The target was a protein from the Sulfolobaceae containing a tRNA intron endonuclease catalytic domain. The site was a helical face flanked by loops and strands, and the binder was a nanobody, numbered sequentially along its chain.

Target sequence: MAENNDIDKFIVINDLKQRGKKGRISGKYIYLESGNRKYIIKTINENNKVNIREIEDFVSFSSKIDKESVIAIVDKYGDVSYYFLSEIKLNKKGE

Starting nanobody: EVQLVESGGGLVQAGGSLRLSCVASGITISTRILAWYRQPPGNERDWVATIIGDFTGYADSVKGRFTVSRDNAKNTLYLQMNSLEPEDTATYYCWDYRDDIWGQGTLVTVSS

Every structure and outcome here came from a model, and none from an experiment.

At the start, the nanobody's CDR2 lay against the target's F10, I11, N14 and K17, while CDR3 reached from the target's I7 to its K76 and Y77. Each round mutated the baseline, the best design so far, and mutations were kept only if they improved on it.

## Round 1: I52V

I52, in CDR2, rested against the target's F10, I11 and N14. With valine there, predicted binding was stronger, and I52V entered the baseline.

V52 kept those partners. The binder's Y37 and W47 reached target I7 and its D54 formed a salt bridge with target K17, although Y97 lost a hydrogen bond to target D8. The shorter side chain may have let the surfaces settle closer.

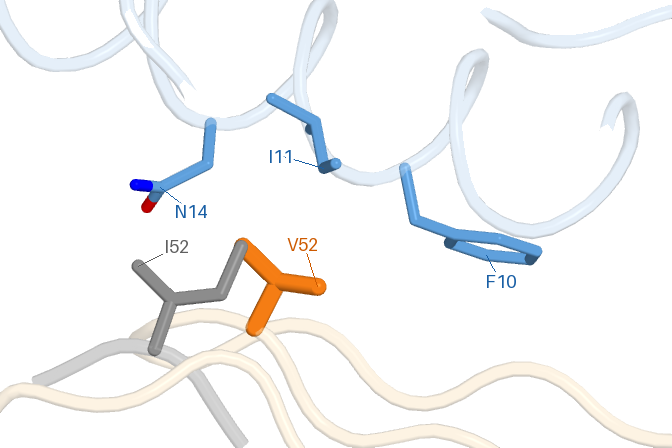
I52V beside target F10, I11 and N14, with the old side chain gray, the new one orange and target residues blue. Throughout, dashed lines are the polar contacts of just the one model drawn; the text follows the consensus of the predictions, so the two can differ.

## Round 2: G53K and Y97D

G53, in CDR2, grazed target N14. Y97, in CDR3, lay against target I11 and K76 and hydrogen-bonded to N45 and the D75 backbone. The pair was predicted to destabilize the complex severely.

No reliable pose emerged. Aspartate near the acidic target D8 and D75 was one plausible cause, and a bulky lysine replacing glycine was another.

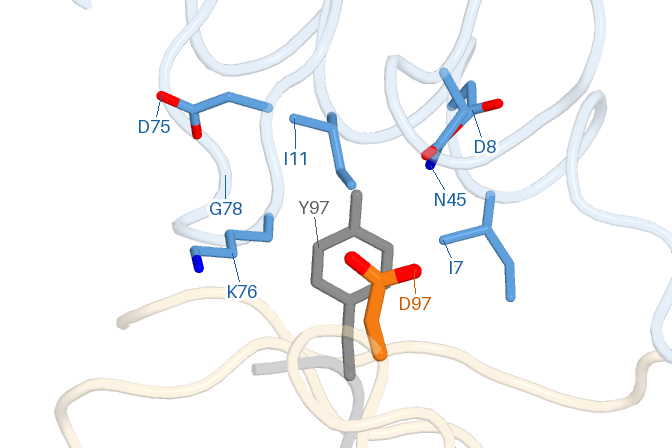
Y97D with target I7, D8, I11, N45, D75 and K76.

## Round 3: A35M and Y97M

A35, in CDR1, only brushed target I7, while Y97 supplied both packing and hydrogen bonds. With methionine at both, the modelled interaction got weaker.

M35 packed against target I7 and M97 against I11 and G78. The tyrosine's hydrogen bonds were gone, and a new salt bridge from binder R98 to target D79 apparently could not compensate.

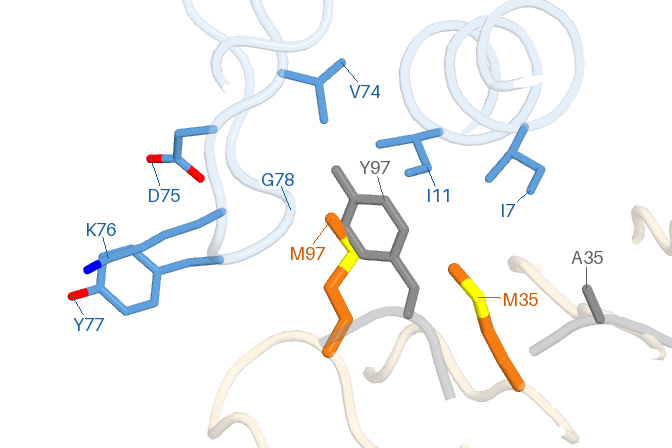
Y97M and A35M with target I7, I11, D75 and G78.

## Round 4: G53N and D54K

In CDR2, G53 skimmed target N14, and D54 paired with target K17. This variant was far less likely to bind, by the model.

It could not be placed with confidence. Turning a salt bridge into neighboring positive charges probably hurt, but losing the glycine may have too.

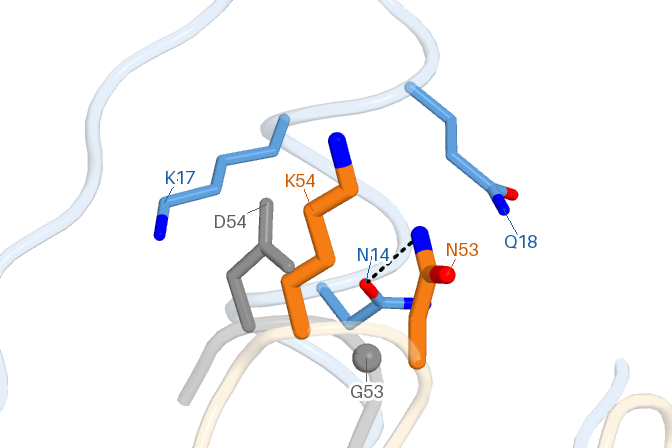
D54K and G53N near target N14, K17 and Q18.

## Round 5: T50V and G57L

Both positions were in CDR2, where T50 sat against target I7 and F10, and G57 just reached F10. The predicted effect was strongly negative.

The model found no convincing pose. Valine is about threonine's size, so crowding by leucine seemed likelier, though neither mutation was tested alone.

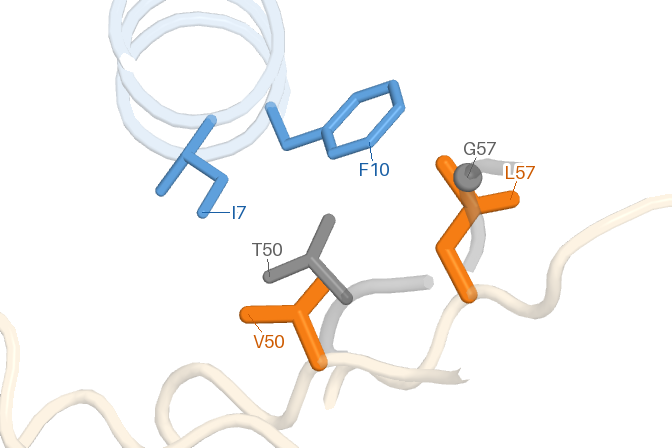
T50V and G57L beside target I7 and F10.

## Round 6: F55W and W95L

F55, in CDR2, covered target I13, N14 and K17, and W95, in CDR3, leaned on target I7. Predicted binding was weaker.

W55 held only N14, and L95 made just glancing contacts. The binder's V52 left target I11 and N14, and the salt bridge to K17 broke. Resizing these side chains seemed to pull CDR2 off the helix.

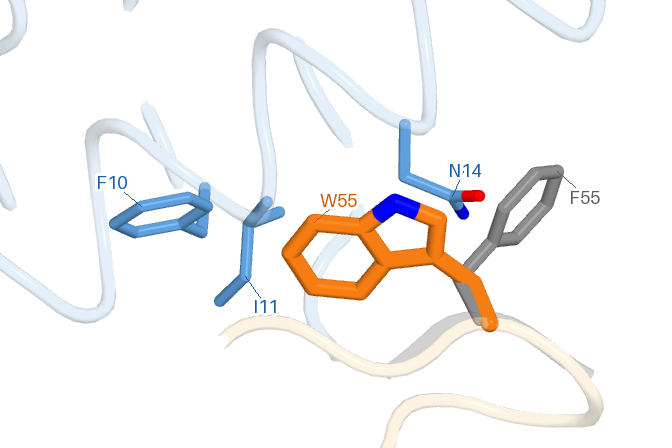
F55W with target F10, I11 and N14, the old binder laid onto the new pose.

## Round 7: T56I and Y97V

T56, in CDR2, was at the edge of target F10, and Y97 bridged target I11, N45, D75 and K76. The modelled interaction got much weaker.

No trustworthy pose remained. Valine lacks tyrosine's reach and hydroxyl, which could explain this, although T56I may have contributed.

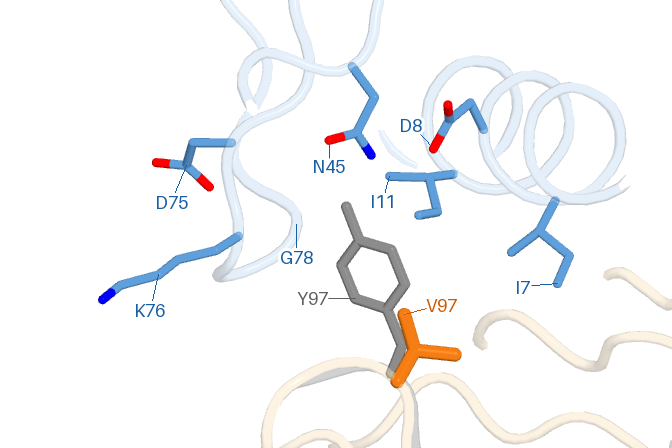
Y97V with target I11, N45, D75 and K76, the variant laid onto the earlier design's pose.

## Round 8: V52N and G53L

V52 nestled among target F10, I11 and N14, with G53 lightly touching N14. These mutations were predicted to destabilize the complex greatly.

The pose was uncertain. A polar amide would suit that largely hydrophobic patch poorly, and leucine may not have fitted in glycine's place.

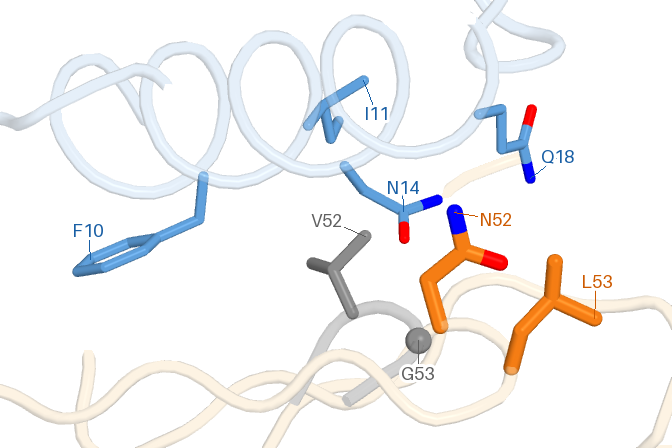
V52N and G53L near target F10, I11, N14 and Q18.

## Round 9: T28I and D99S

Neither T28 in CDR1 nor D99 in CDR3 had a lasting contact with the target. The predicted effect was positive, and both mutations were carried forward.

The new residues also stayed off the target, while binder Y37 reached target A2 and binder D100 reached target M1. Any benefit was presumably indirect; the contacts did not explain it.

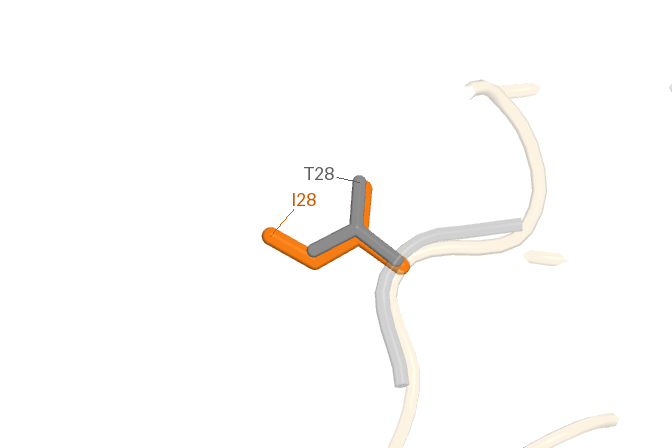
T28I, with no target residue close enough to be drawn.

## Round 10: D100N

D100, in CDR3, rested on the target's M1. With asparagine, predicted binding was essentially unchanged, so the baseline stood.

N100 had no persistent contact, suggesting that neither the charge nor the touch on M1 mattered much.

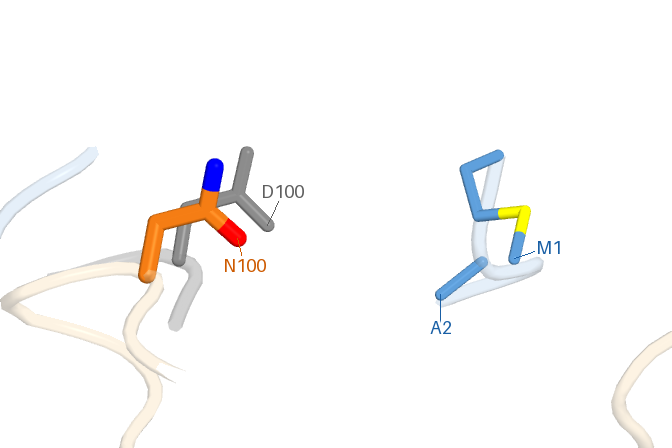
D100N near target M1 and A2.

## Round 11: I29V and I33D

In CDR1, I29 made no regular contact, while I33 lay against target I11. The variant was more likely to bind, by the model, and became the baseline.

V29 stayed clear, and D33 still met I11. Binder Y37 traded target A2 and I7 for packing and a hydrogen bond with N4, while Y97 regained target I7. Aspartate is an odd partner for isoleucine, so this rearrangement may have been what helped, with neither mutation isolated.

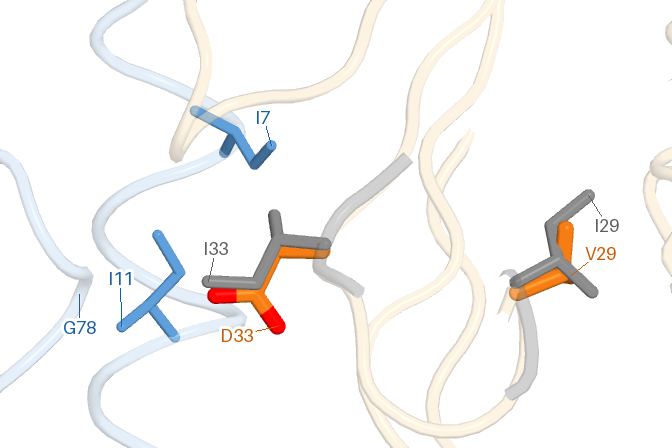
I33D and I29V with target I7, I11 and G78.

## Round 12: G53K

G53 was still only skirting target N14. Lysine alone made predicted binding far weaker.

K53 packed against N14, but binder Y37 lost its hydrogen bond to target N4, and Y97 left target G78. Every variant replacing G53 had fared badly, suggesting that the loop needed glycine's small size or backbone freedom.

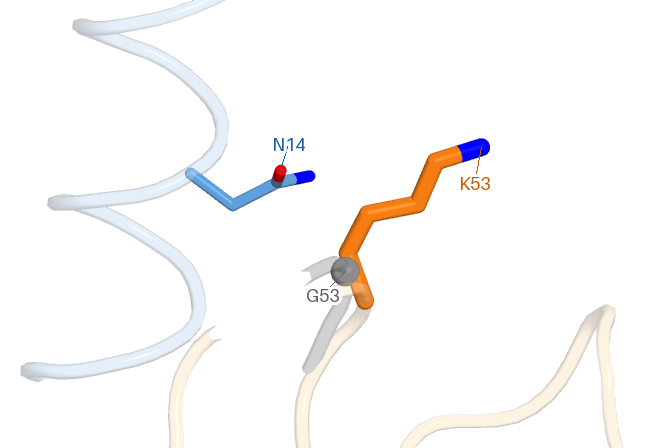
G53K beside target N14.

## Round 13: A35M and T56M

A35 and T56 had marginal contacts with target I7 and F10, respectively. The predicted effect was sharply negative.

M35 pressed on I7, while M56 still hardly reached F10. Binder T50 lost target I7, D33 lost I11 and Y37 lost its packing on N4. As in round 3, methionine at 35 may have displaced its neighbors, though it was never tried alone.

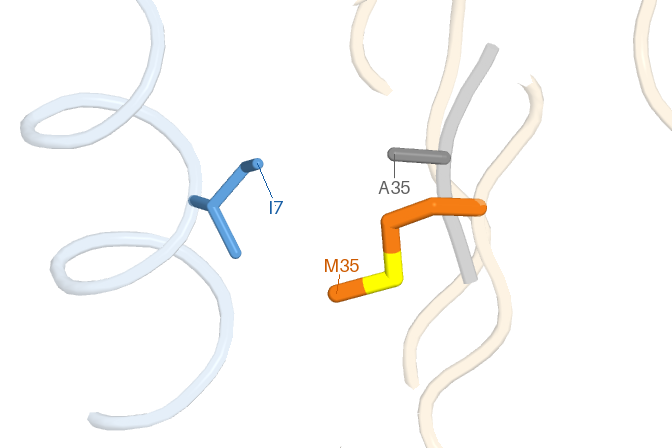
A35M beside target I7.

## Round 14: D100P

D100 now just brushed target A2. With proline, the modelled interaction stayed about level, and aspartate was retained.

P100 made no stable contact. Binder Y37 and W47 lost packing on target N4, and W95 on A2, hinting that these peripheral contacts were worth little.

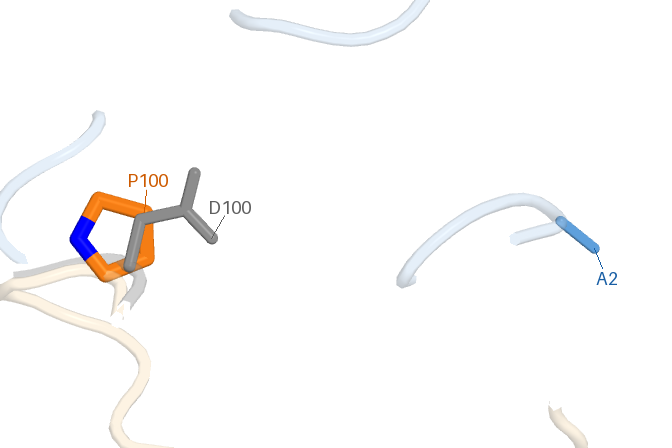
D100P near target A2.

## Round 15: D33I and Y97R

D33 touched target I11. Y97 lay against target I7, I11, K76 and G78, with hydrogen bonds to N45 and the D75 backbone. The design became much less likely to bind, by the model.

I33 kept I11. R97 kept I11 and the backbone bond and formed a salt bridge with target D8, but lost tyrosine's other partners. Since isoleucine at 33 had served in earlier baselines, the missing ring was the likelier cause.

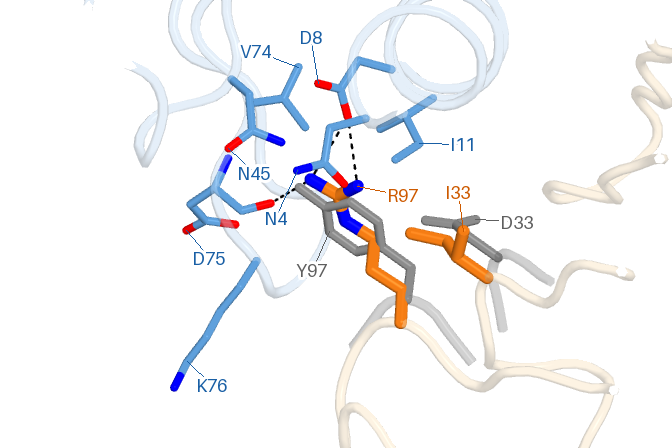
Y97R and D33I with target D8, I11, N45, D75 and K76.

## Round 16: F55N and W95F

F55 spanned target I13, N14 and K17, and W95 contacted target A2 and I7. Together the mutations were predicted to destabilize the complex heavily.

N55 only grazed I13 and N14, and F95 had no consistent contact. Both smaller side chains probably fell short of the helix.

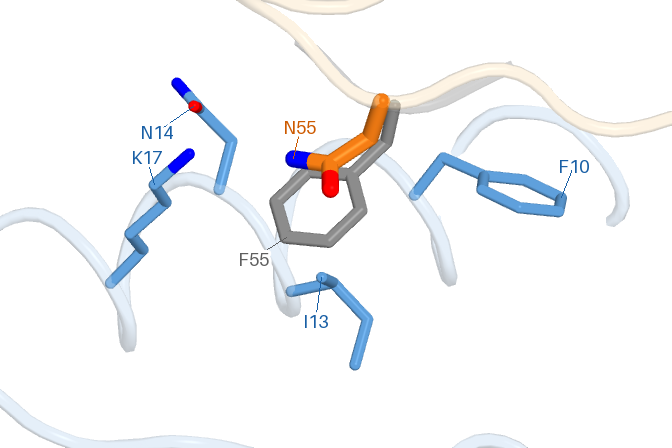
F55N with target F10, I13, N14 and K17.

## Round 17: V52Y and F55V

V52 sat against target F10, I11 and N14, with F55 further along at I13, N14 and K17. The modelled interaction got far weaker.

No dependable pose was found. Tyrosine may have overfilled a space suited to valine, while valine at 55 gave up the ring's broad surface.

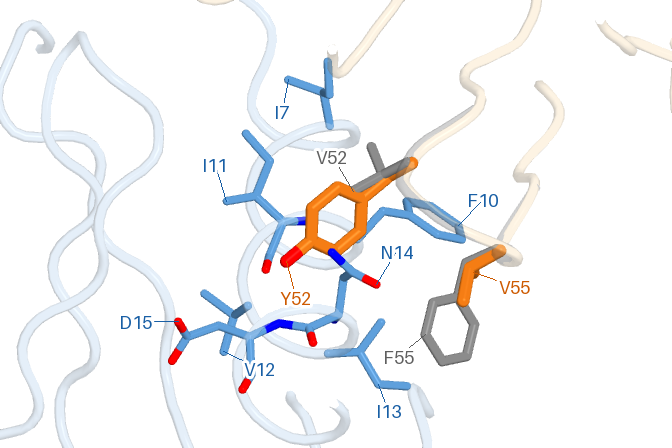
V52Y and F55V with target F10, I11, I13 and N14, the variant laid onto the earlier design's pose.

## What the predictions favored

The best design came from round 11 and carried T28I, I29V, I33D, I52V and D99S. Its predicted binding was far stronger than the starting nanobody's, with moderate confidence in the interface.

Final nanobody: EVQLVESGGGLVQAGGSLRLSCVASGIIVSTRDLAWYRQPPGNERDWVATIVGDFTGYADSVKGRFTVSRDNAKNTLYLQMNSLEPEDTATYYCWDYRSDIWGQGTLVTVSS

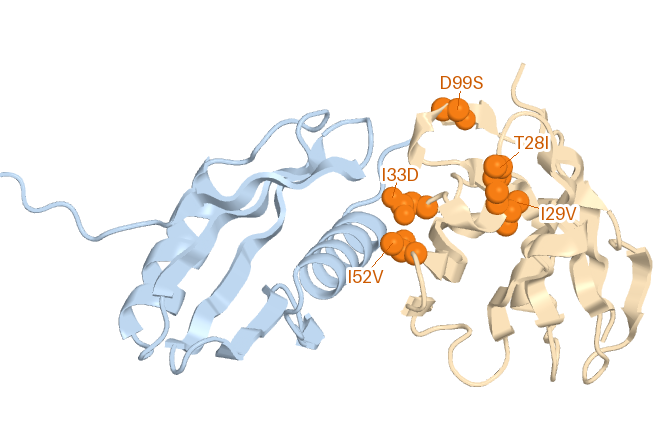
The whole final complex, target pale blue and binder pale orange, with side chains that differ from the start as orange spheres.

The predictions favored close, uncrowded packing on the target's I7, F10, I11 and N14. On the binder, that meant a compact hydrophobic valine at 52, glycine at 53, and tyrosine at 97 to combine ring packing with hydrogen bonds to target N45 and the D75 backbone. They also favored an acidic D54 opposite target K17, and the aromatic F55 and W95 against the helix. Only positions 52 and 53 among these were mutated alone, so the rest was less certain.

Binder position 100 was tolerant, and 33 accommodated isoleucine or aspartate. The predictions argued against replacing G53 or Y97, reversing the charge at 54, resizing the aromatics, or adding bulk at 35, 52, 56 or 57.